The starting design is an antibody Fv, a heavy variable domain (H:) paired with a light one (L:), modelled on the IraD/Gp25-like domain-containing protein from Asticcacaulis. Everything said here about structure or binding is calculated, not measured, and whether any of these designs really binds is unknown. Residues are numbered sequentially along each chain.

Target sequence: MTGMNRNTGAPISGIDQIIQDIGDVLTTPRGSRVMRRDYGSDLPDLVGRPQNRETAMLLVAASAGAITRWIRKVRVLRCQPTFSADGRGTLTLDVLPLGIVNAQPVNLTIPF
Starting design: VH: EVQLVESGGGLVQPGGSLRLSCAASGFTFLIADMNWVRQAPGKGLEWVSYISFYRARAYYADSVKGRFTISRDNAKNSLYLQMNSLRAEDTAVYYCARNLLYSPDLGAFDHWGQGTLVTVSS VL: DIQLTQSPSSLSASVGDRVTITCQASQDIDDYLNWYQQKPGKAPKLLIYDADTLYTGVPSRFSGSGSGTDFTFTISSLQPEDIATYYCQQSDDDDPPTFGGGTKVEIK

In silico complex, binder last:
Amino acid sequence: MTGMNRNTGAPISGIDQIIQDIGDVLTTPRGSRVMRRDYGSDLPDLVGRPQNRETAMLLVAASAGAITRWIRKVRVLRCQPTFSADGRGTLTLDVLPLGIVNAQPVNLTIPF
Amino acid sequence: EVQLVESGGGLVQPGGSLRLSCAASGFTFLIADMNWVRQAPGKGLEWVSYISFYRARAYYADSVKGRFTISRDNAKNSLYLQMNSLRAEDTAVYYCARNLLYSPDLGAFDHWGQGTLVTVSS
Amino acid sequence: DIQLTQSPSSLSASVGDRVTITCQASQDIDDYLNWYQQKPGKAPKLLIYDADTLYTGVPSRFSGSGSGTDFTFTISSLQPEDIATYYCQQSDDDDPPTFGGGTKVEIK
């Protein structure tokens, strides 16, 4: 796997490409109402909702769904939102890269 | 255990209306994308409509667009299909079907109800 | 719309036989293809999704393969309870879901 760092323009590959792609899909708002499967996720829209159990369930489902749809090189093993006392949230993910020999789960955190 | 139970089918004249219901249990309905799929007697399967779990975004097959309306009531764990201006070609068994949880955009339907028969006949 | 052509439309085989069903898409659908079993008078049941992923609880004699436009569904050793009609279904994002015409499997 070979790509380009979206911030620096430098070449990247493997796990770093996957991490960048996951961050990109989760932080990109879904487009207009053209089709039900627009690139991106509902995560940016969910950020403004009350921090309760229902919102946590929606965050998990929306994030796991978007990753599964758009980042075909991984399997989502765990997706857990956490809210801090100041109202900030963090999404903790464990993903398994597919098609890499002896791949180990990768842990990442996405602020939201 | 996951159950989907359709109701509201019956015999109706062309131009008539019916409202189908699907009662869901055994899973978290709030995070499930839901569908209606139909099968005319002796025929194959035809997708009819879809509603997303977030913001209830609805999409329809061209054959029913403008005549059918999908909706959901998360408080009642229920899915609905309002069918207006019914035609003979709408005669089918109507199934309520759930997308794979956490992977709704993959479009695989992992649980189906037993179906409800709609017959449109003069 | 994406058309799916299933082959054969019907087949008869003996218990223990290897059964192969094909599904061809009218355009590249990557691996967004699912397989269902439907017995008479019953709702379909999901067997395989994403071309080759076995759904939970499905016996391992069922398998799928393929990507792009050509997909294969296999029953490695046909059992009496496998008498059913089998459908492929595509779920590519750009088009409404569509189903193949079905393959009726019978025991000789």

In the starting model, the heavy chain covers a helical surface of the target. H:Leu30, H:Ile31 and H:Phe53 pack around target Met57, Leu58, Ala61 and Ala62. Next to them, H:Tyr54 lies over target Asp42, Asp45 and Leu46, while H:Arg55 and H:Arg57 form salt bridges with Asp45 and Asp42. H:Tyr102, in the third heavy loop (CDR-H3), packs on target Val60, Ala61 and Ala64. The light chain faces a basic patch: L:Asp31 and L:Asp50 pair with target Arg72, and L:Asp93 pairs with target Arg69. This design is the first reference; a step that improves on it replaces it.

Q: The first step is a change in CDR-H3, H:Pro104 to Gly. The proline only just reaches target Gly65. What does the smaller residue do?

A: The change is favored by the calculation, a plain predicted gain, and it becomes the new reference. Gly104 still only grazes Gly65, so the difference shows up around it: the backbone of H:Tyr102 now hydrogen-bonds to target Thr68 instead of Gly65, and H:Leu106 shifts from Thr68 to Arg69. A likely reason is that glycine, being more flexible than proline, lets the loop settle differently.

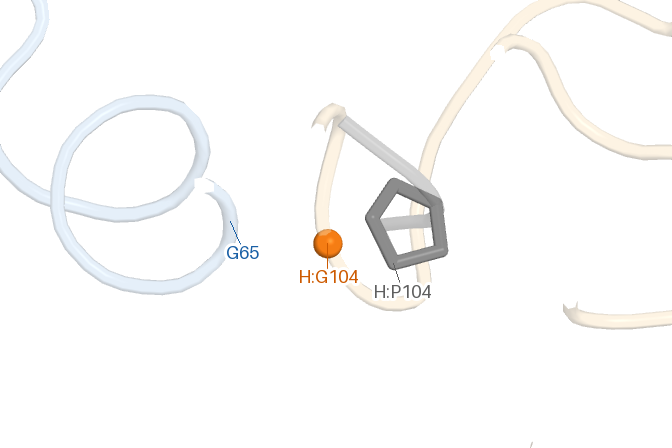
H:Pro104 to Gly, with the old side chain in gray, the new residue in orange and target Gly65 in blue. These views use one predicted model apiece and draw its polar contacts as dashes; the text follows the consensus of the predictions, so the two can differ.

Q: H:Ile31, in CDR-H1, packs on target Met57 and Ala61. What happens on the change H:Ile31 to Ala?

A: A predicted loss, plain in size, so the reference stays. Ala31 keeps only a marginal contact with Ala61 and none with Met57, and H:Tyr102 no longer packs on target Ala64. The probable cause is size: alanine is nonpolar too, but too small to fill the space isoleucine occupies against this greasy surface.

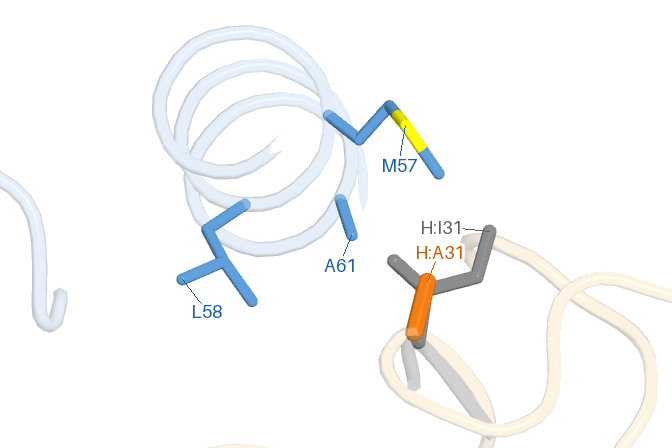
H:Ile31 to Ala, shown with target Met57, Leu58 and Ala61.

Q: H:Ser52 sits in CDR-H2 but has no steady contact with the target. Does H:Ser52 to Thr matter?

A: It is predicted to be neutral, and the reference is kept. Thr52 makes no steady target contact either. L:Tyr32 does gain packing on target Arg69, but without a visible benefit. The result fits a mild change, one small hydroxyl side chain for another, at a position away from the target.

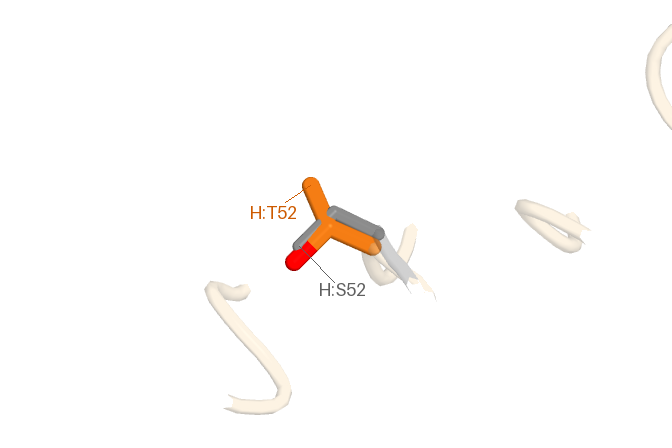
H:Ser52 to Thr, where no target residue is close enough to be drawn.

Q: Three changes now arrive together: H:Ala58 to Pro in CDR-H2, H:Leu106 to Pro in CDR-H3 and L:Asp95 to Ser in CDR-L3. Of the three original residues, only H:Leu106 touches the target, packing on Arg69. How does the set fare?

A: It is strongly disfavored by the calculation, and the reference stands. None of the three new residues makes a steady target contact. H:Leu30 loses target Leu58, and H:Tyr102 loses both its packing on Ala64 and its backbone hydrogen bond to Thr68. New contacts from H:Leu101, H:Ser103 and H:Gly104 don't make up for this. With three changes at once, this step alone can't say which is responsible.

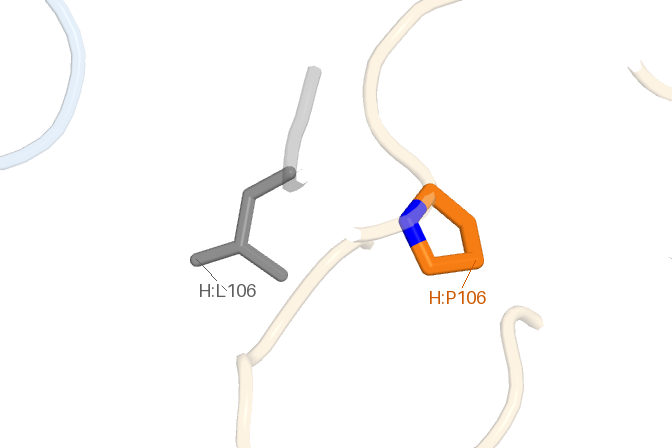
H:Leu106 to Pro from the triple change, with the old binder laid onto the new pose and no target residue close enough to be drawn.

Q: What if H:Leu106 to Pro is made alone, again giving up the leucine's packing on target Arg69?

A: This single change is predicted to be deleterious, and by a large margin, so the reference is unchanged. Pro106 has no steady target contact, and the losses at H:Leu30 and H:Tyr102 are the same as in the triple change. In this background, then, the proline is enough by itself to cause a large predicted loss. It probably imposes a loop shape that pulls neighboring residues off their contacts.

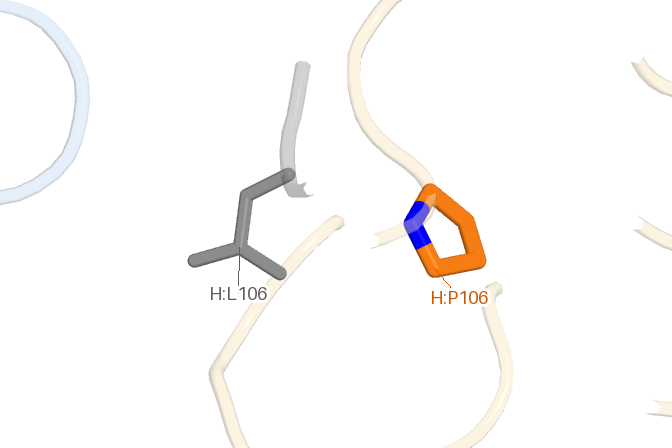
H:Leu106 to Pro made alone, with the old binder laid onto the new pose and no target residue close enough to be drawn.

Q: H:Ala108, near the end of CDR-H3, has no steady target contact. What does H:Ala108 to Leu do?

A: The calculation sees no real difference, and the reference remains. Leu108 does not reach the target either, so its extra nonpolar bulk finds nothing there to pack against.

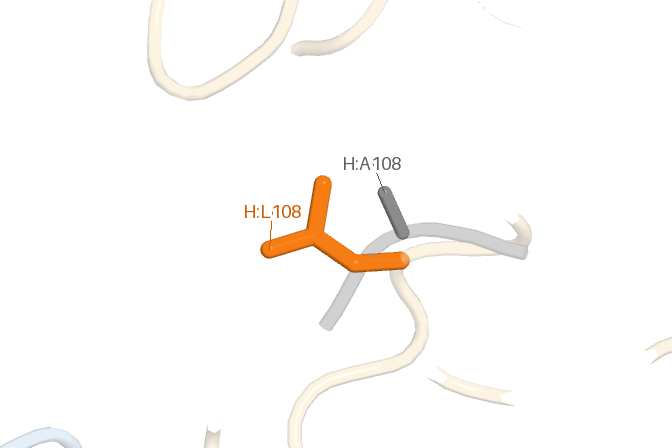
H:Ala108 to Leu, where no target residue is close enough to be drawn.

Q: On the light chain, L:Ser91 in CDR-L3 has no steady target contact in the reference. Is L:Ser91 to Thr any different?

A: It is predicted to be about equal, and it is not carried forward. Thr91 makes no steady contact of its own, which fits the small size of the change: one extra methyl group, with the hydroxyl kept.

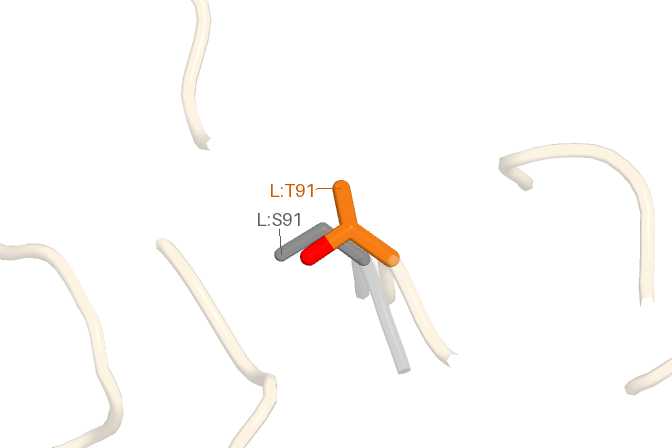
L:Ser91 to Thr, where no target residue is close enough to be drawn.

Q: H:Arg55, in CDR-H2, forms a salt bridge with target Asp45. What follows from H:Arg55 to Gly?

A: A plain predicted loss; the reference holds. Gly55 has no steady target contact, and the neighboring H:Tyr54 also gives up its hydrogen bond to Asp45 and its packing on Asp45 and Arg49. H:Arg57 gains packing on target Arg30, a residue of like charge. The simplest inference is that an acidic spot on the target has lost its positive partner.

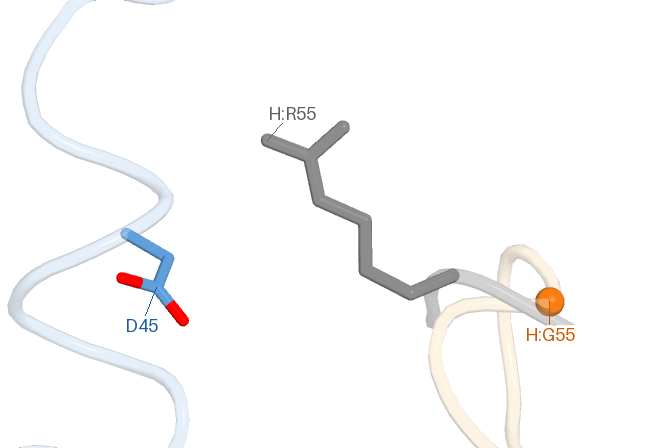
H:Arg55 to Gly, shown with target Asp45.

Q: H:Tyr54 packs on target Asp42, Asp45, Leu46 and Arg49 and hydrogen-bonds to Asp45. What does H:Tyr54 to Glu do?

A: The calculation disfavors it heavily, and the reference stays in place. The model no longer settles on a reliable placement, so no new contacts can be read. A reasonable inference is charge repulsion, since glutamate brings a negative charge to a site lined by two aspartates.

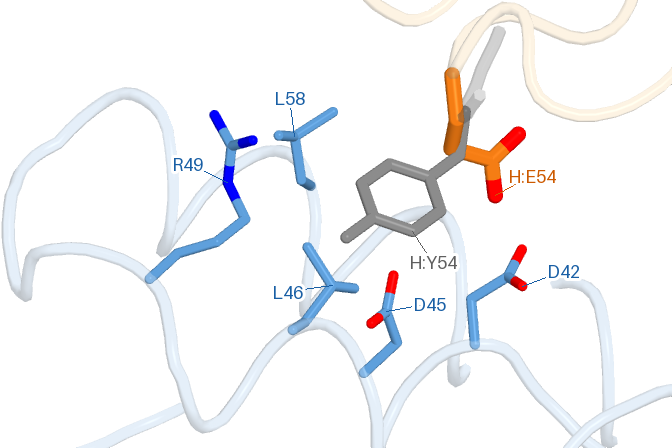
H:Tyr54 to Glu laid onto the earlier design's pose, with target Asp42, Asp45, Leu46, Arg49 and Leu58.

Q: Another set of three: H:Ala58 to Pro, H:Leu106 to Pro and L:Ile29 to Val. H:Leu106 packs on target Arg69; the other two original residues have no steady target contact. What is the result?

A: A large predicted loss, leaving the reference as it was. None of the new residues holds a steady target contact, and H:Leu30 and H:Tyr102 lose the same contacts as when H:Leu106 to Pro is made alone. That proline is therefore enough to account for a loss of this kind, though the separate effects of the other two changes remain unknown.

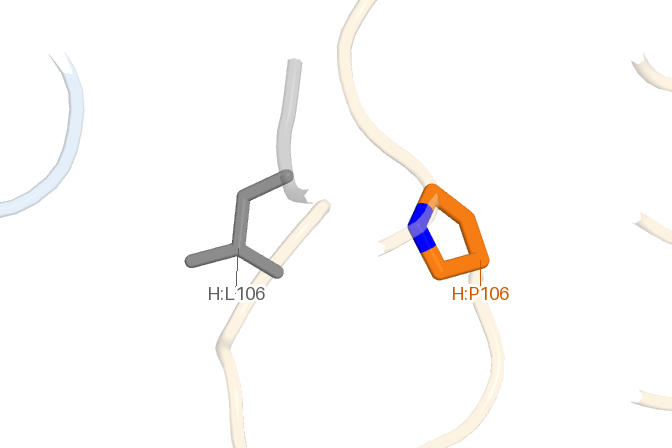
H:Leu106 to Pro from this second triple change, with the old binder laid onto the new pose and no target residue close enough to be drawn.

Q: Back at H:Tyr54, with its packing on target Asp42, Asp45, Leu46 and Arg49 and its hydrogen bond to Asp45, how does H:Tyr54 to Asp fare?

A: It is predicted to be strongly deleterious, and the reference is retained. Again there is no dependable pose from which to read contacts. Aspartate is shorter than glutamate but carries the same charge, so repulsion from the target's own aspartates remains the likely reason.

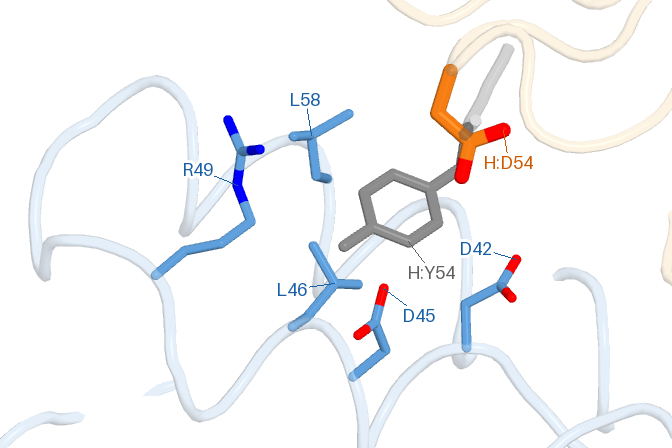
H:Tyr54 to Asp laid onto the earlier design's pose, with target Asp42, Asp45, Leu46, Arg49 and Leu58.

Q: What about an uncharged, nonpolar side chain in the same place, H:Tyr54 to Ile?

A: This too is a predicted loss, but a plain one rather than a large one, and the reference survives. Ile54 keeps packing on target Asp42 and Leu46, but loses Asp45 and Arg49 along with the hydrogen bond. New light-chain packing on Arg69 and Trp70 does not compensate. Isoleucine avoids the added charge, but it lacks tyrosine's aromatic ring and its hydroxyl.

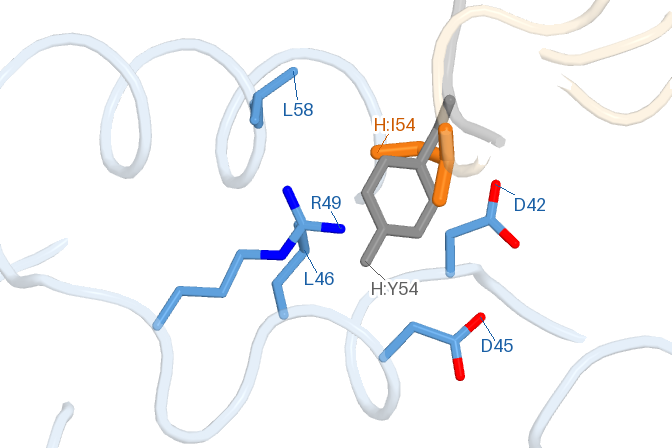
H:Tyr54 to Ile, shown with target Asp42, Asp45, Leu46, Arg49 and Leu58.

Q: Three changes already seen one at a time are now combined: H:Leu106 to Pro, H:Ala108 to Leu and L:Ser91 to Thr. Only H:Leu106 has a steady target contact beforehand, with Arg69. Do the separate results add up?

A: They do not. The combination is a plain predicted gain and becomes the new reference. Pro106 now only brushes Arg69, and Leu108 still has no target contact. The backbone of L:Thr91 hydrogen-bonds to Arg69, L:Tyr32 packs on Arg69 and L:Asp93 packs on Trp70, while H:Asp105 loses its salt bridge with Arg30. The firmer light-chain contacts may help, but the contacts don't show why the proline is tolerated here, or whether one companion or both are needed.

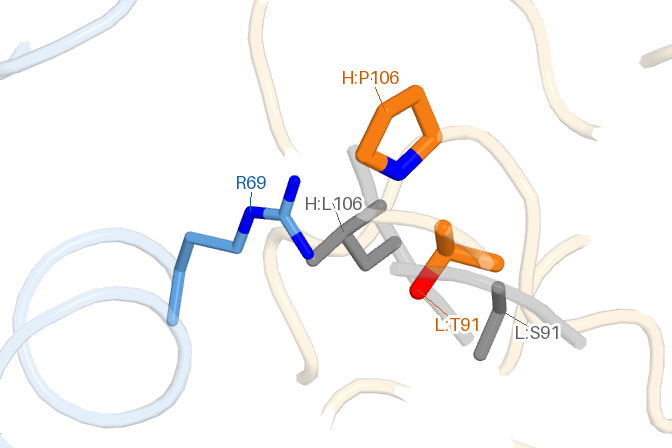
H:Leu106 to Pro and L:Ser91 to Thr, shown with target Arg69.

Q: From this new reference, three changes are made: H:Asp105 to Ser, H:Leu108 to Ala and L:Thr91 to Ser. H:Asp105 has a salt bridge with target Arg69, the backbone of L:Thr91 hydrogen-bonds to Arg69, and H:Leu108 has no steady target contact. What happens?

A: The set is disfavored by a wide margin, so the reference stays. Ser105 turns to target Asp38, packing and hydrogen-bonding there, and L:Ser91 keeps the backbone hydrogen bond to Arg69. H:Leu30 and H:Tyr102 lose the same contacts as when Pro106 was introduced alone. Losing the charge pair at 105 may hurt, but the set also removes both of Pro106's companions, so the blame can't be assigned.

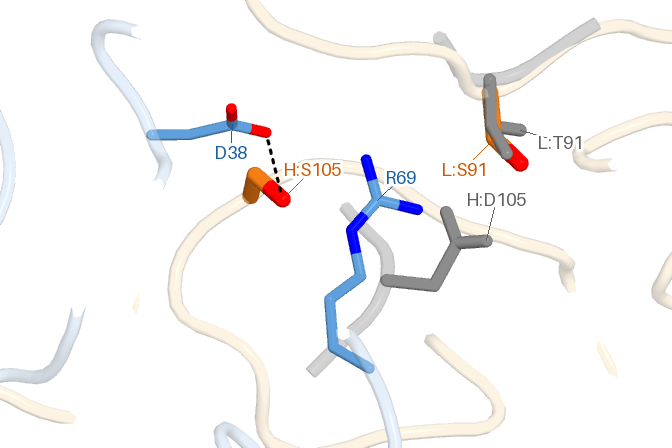
H:Asp105 to Ser and L:Thr91 to Ser, with the old binder laid onto the new pose and target Asp38 and Arg69 drawn.

The best design overall is therefore the reference carrying H:Gly104, H:Pro106, H:Leu108 and L:Thr91, a large predicted gain over the starting design.

Final design: VH: EVQLVESGGGLVQPGGSLRLSCAASGFTFLIADMNWVRQAPGKGLEWVSYISFYRARAYYADSVKGRFTISRDNAKNSLYLQMNSLRAEDTAVYYCARNLLYSGDPGLFDHWGQGTLVTVSS VL: DIQLTQSPSSLSASVGDRVTITCQASQDIDDYLNWYQQKPGKAPKLLIYDADTLYTGVPSRFSGSGSGTDFTFTISSLQPEDIATYYCQQTDDDDPPTFGGGTKVEIK

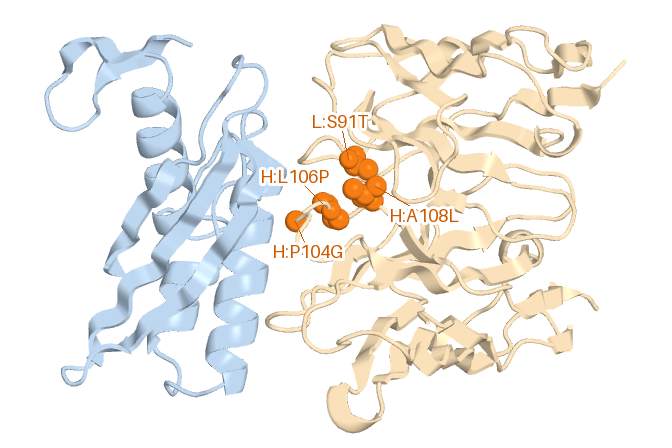
The whole final complex, target in pale blue and binder in pale orange, with the side chains that differ from the start as orange spheres.

Q: What does this target want from a binder?

A: The predictions favor a bulky nonpolar residue at H:31, against target Met57 and Ala61, and a tyrosine at H:54, over Asp42, Asp45 and Leu46. Isoleucine at H:54 is a poorer substitute, and acidic residues there are best avoided. At H:55, arginine is favored over glycine, in keeping with its salt bridge to Asp45. The basic patch of Arg36, Arg69 and Arg72 is met in the final model by acids at H:105, L:31, L:50 and L:93, a sensible match of charge, although none of these acids was tested by itself.

In CDR-H3, glycine is favored over proline at H:104. Proline at H:106 is a large predicted loss alone, yet part of a predicted gain alongside H:Leu108 and L:Thr91, each neutral when made singly. The lesson is to judge loop changes in context, and to avoid carrying that proline without its companions.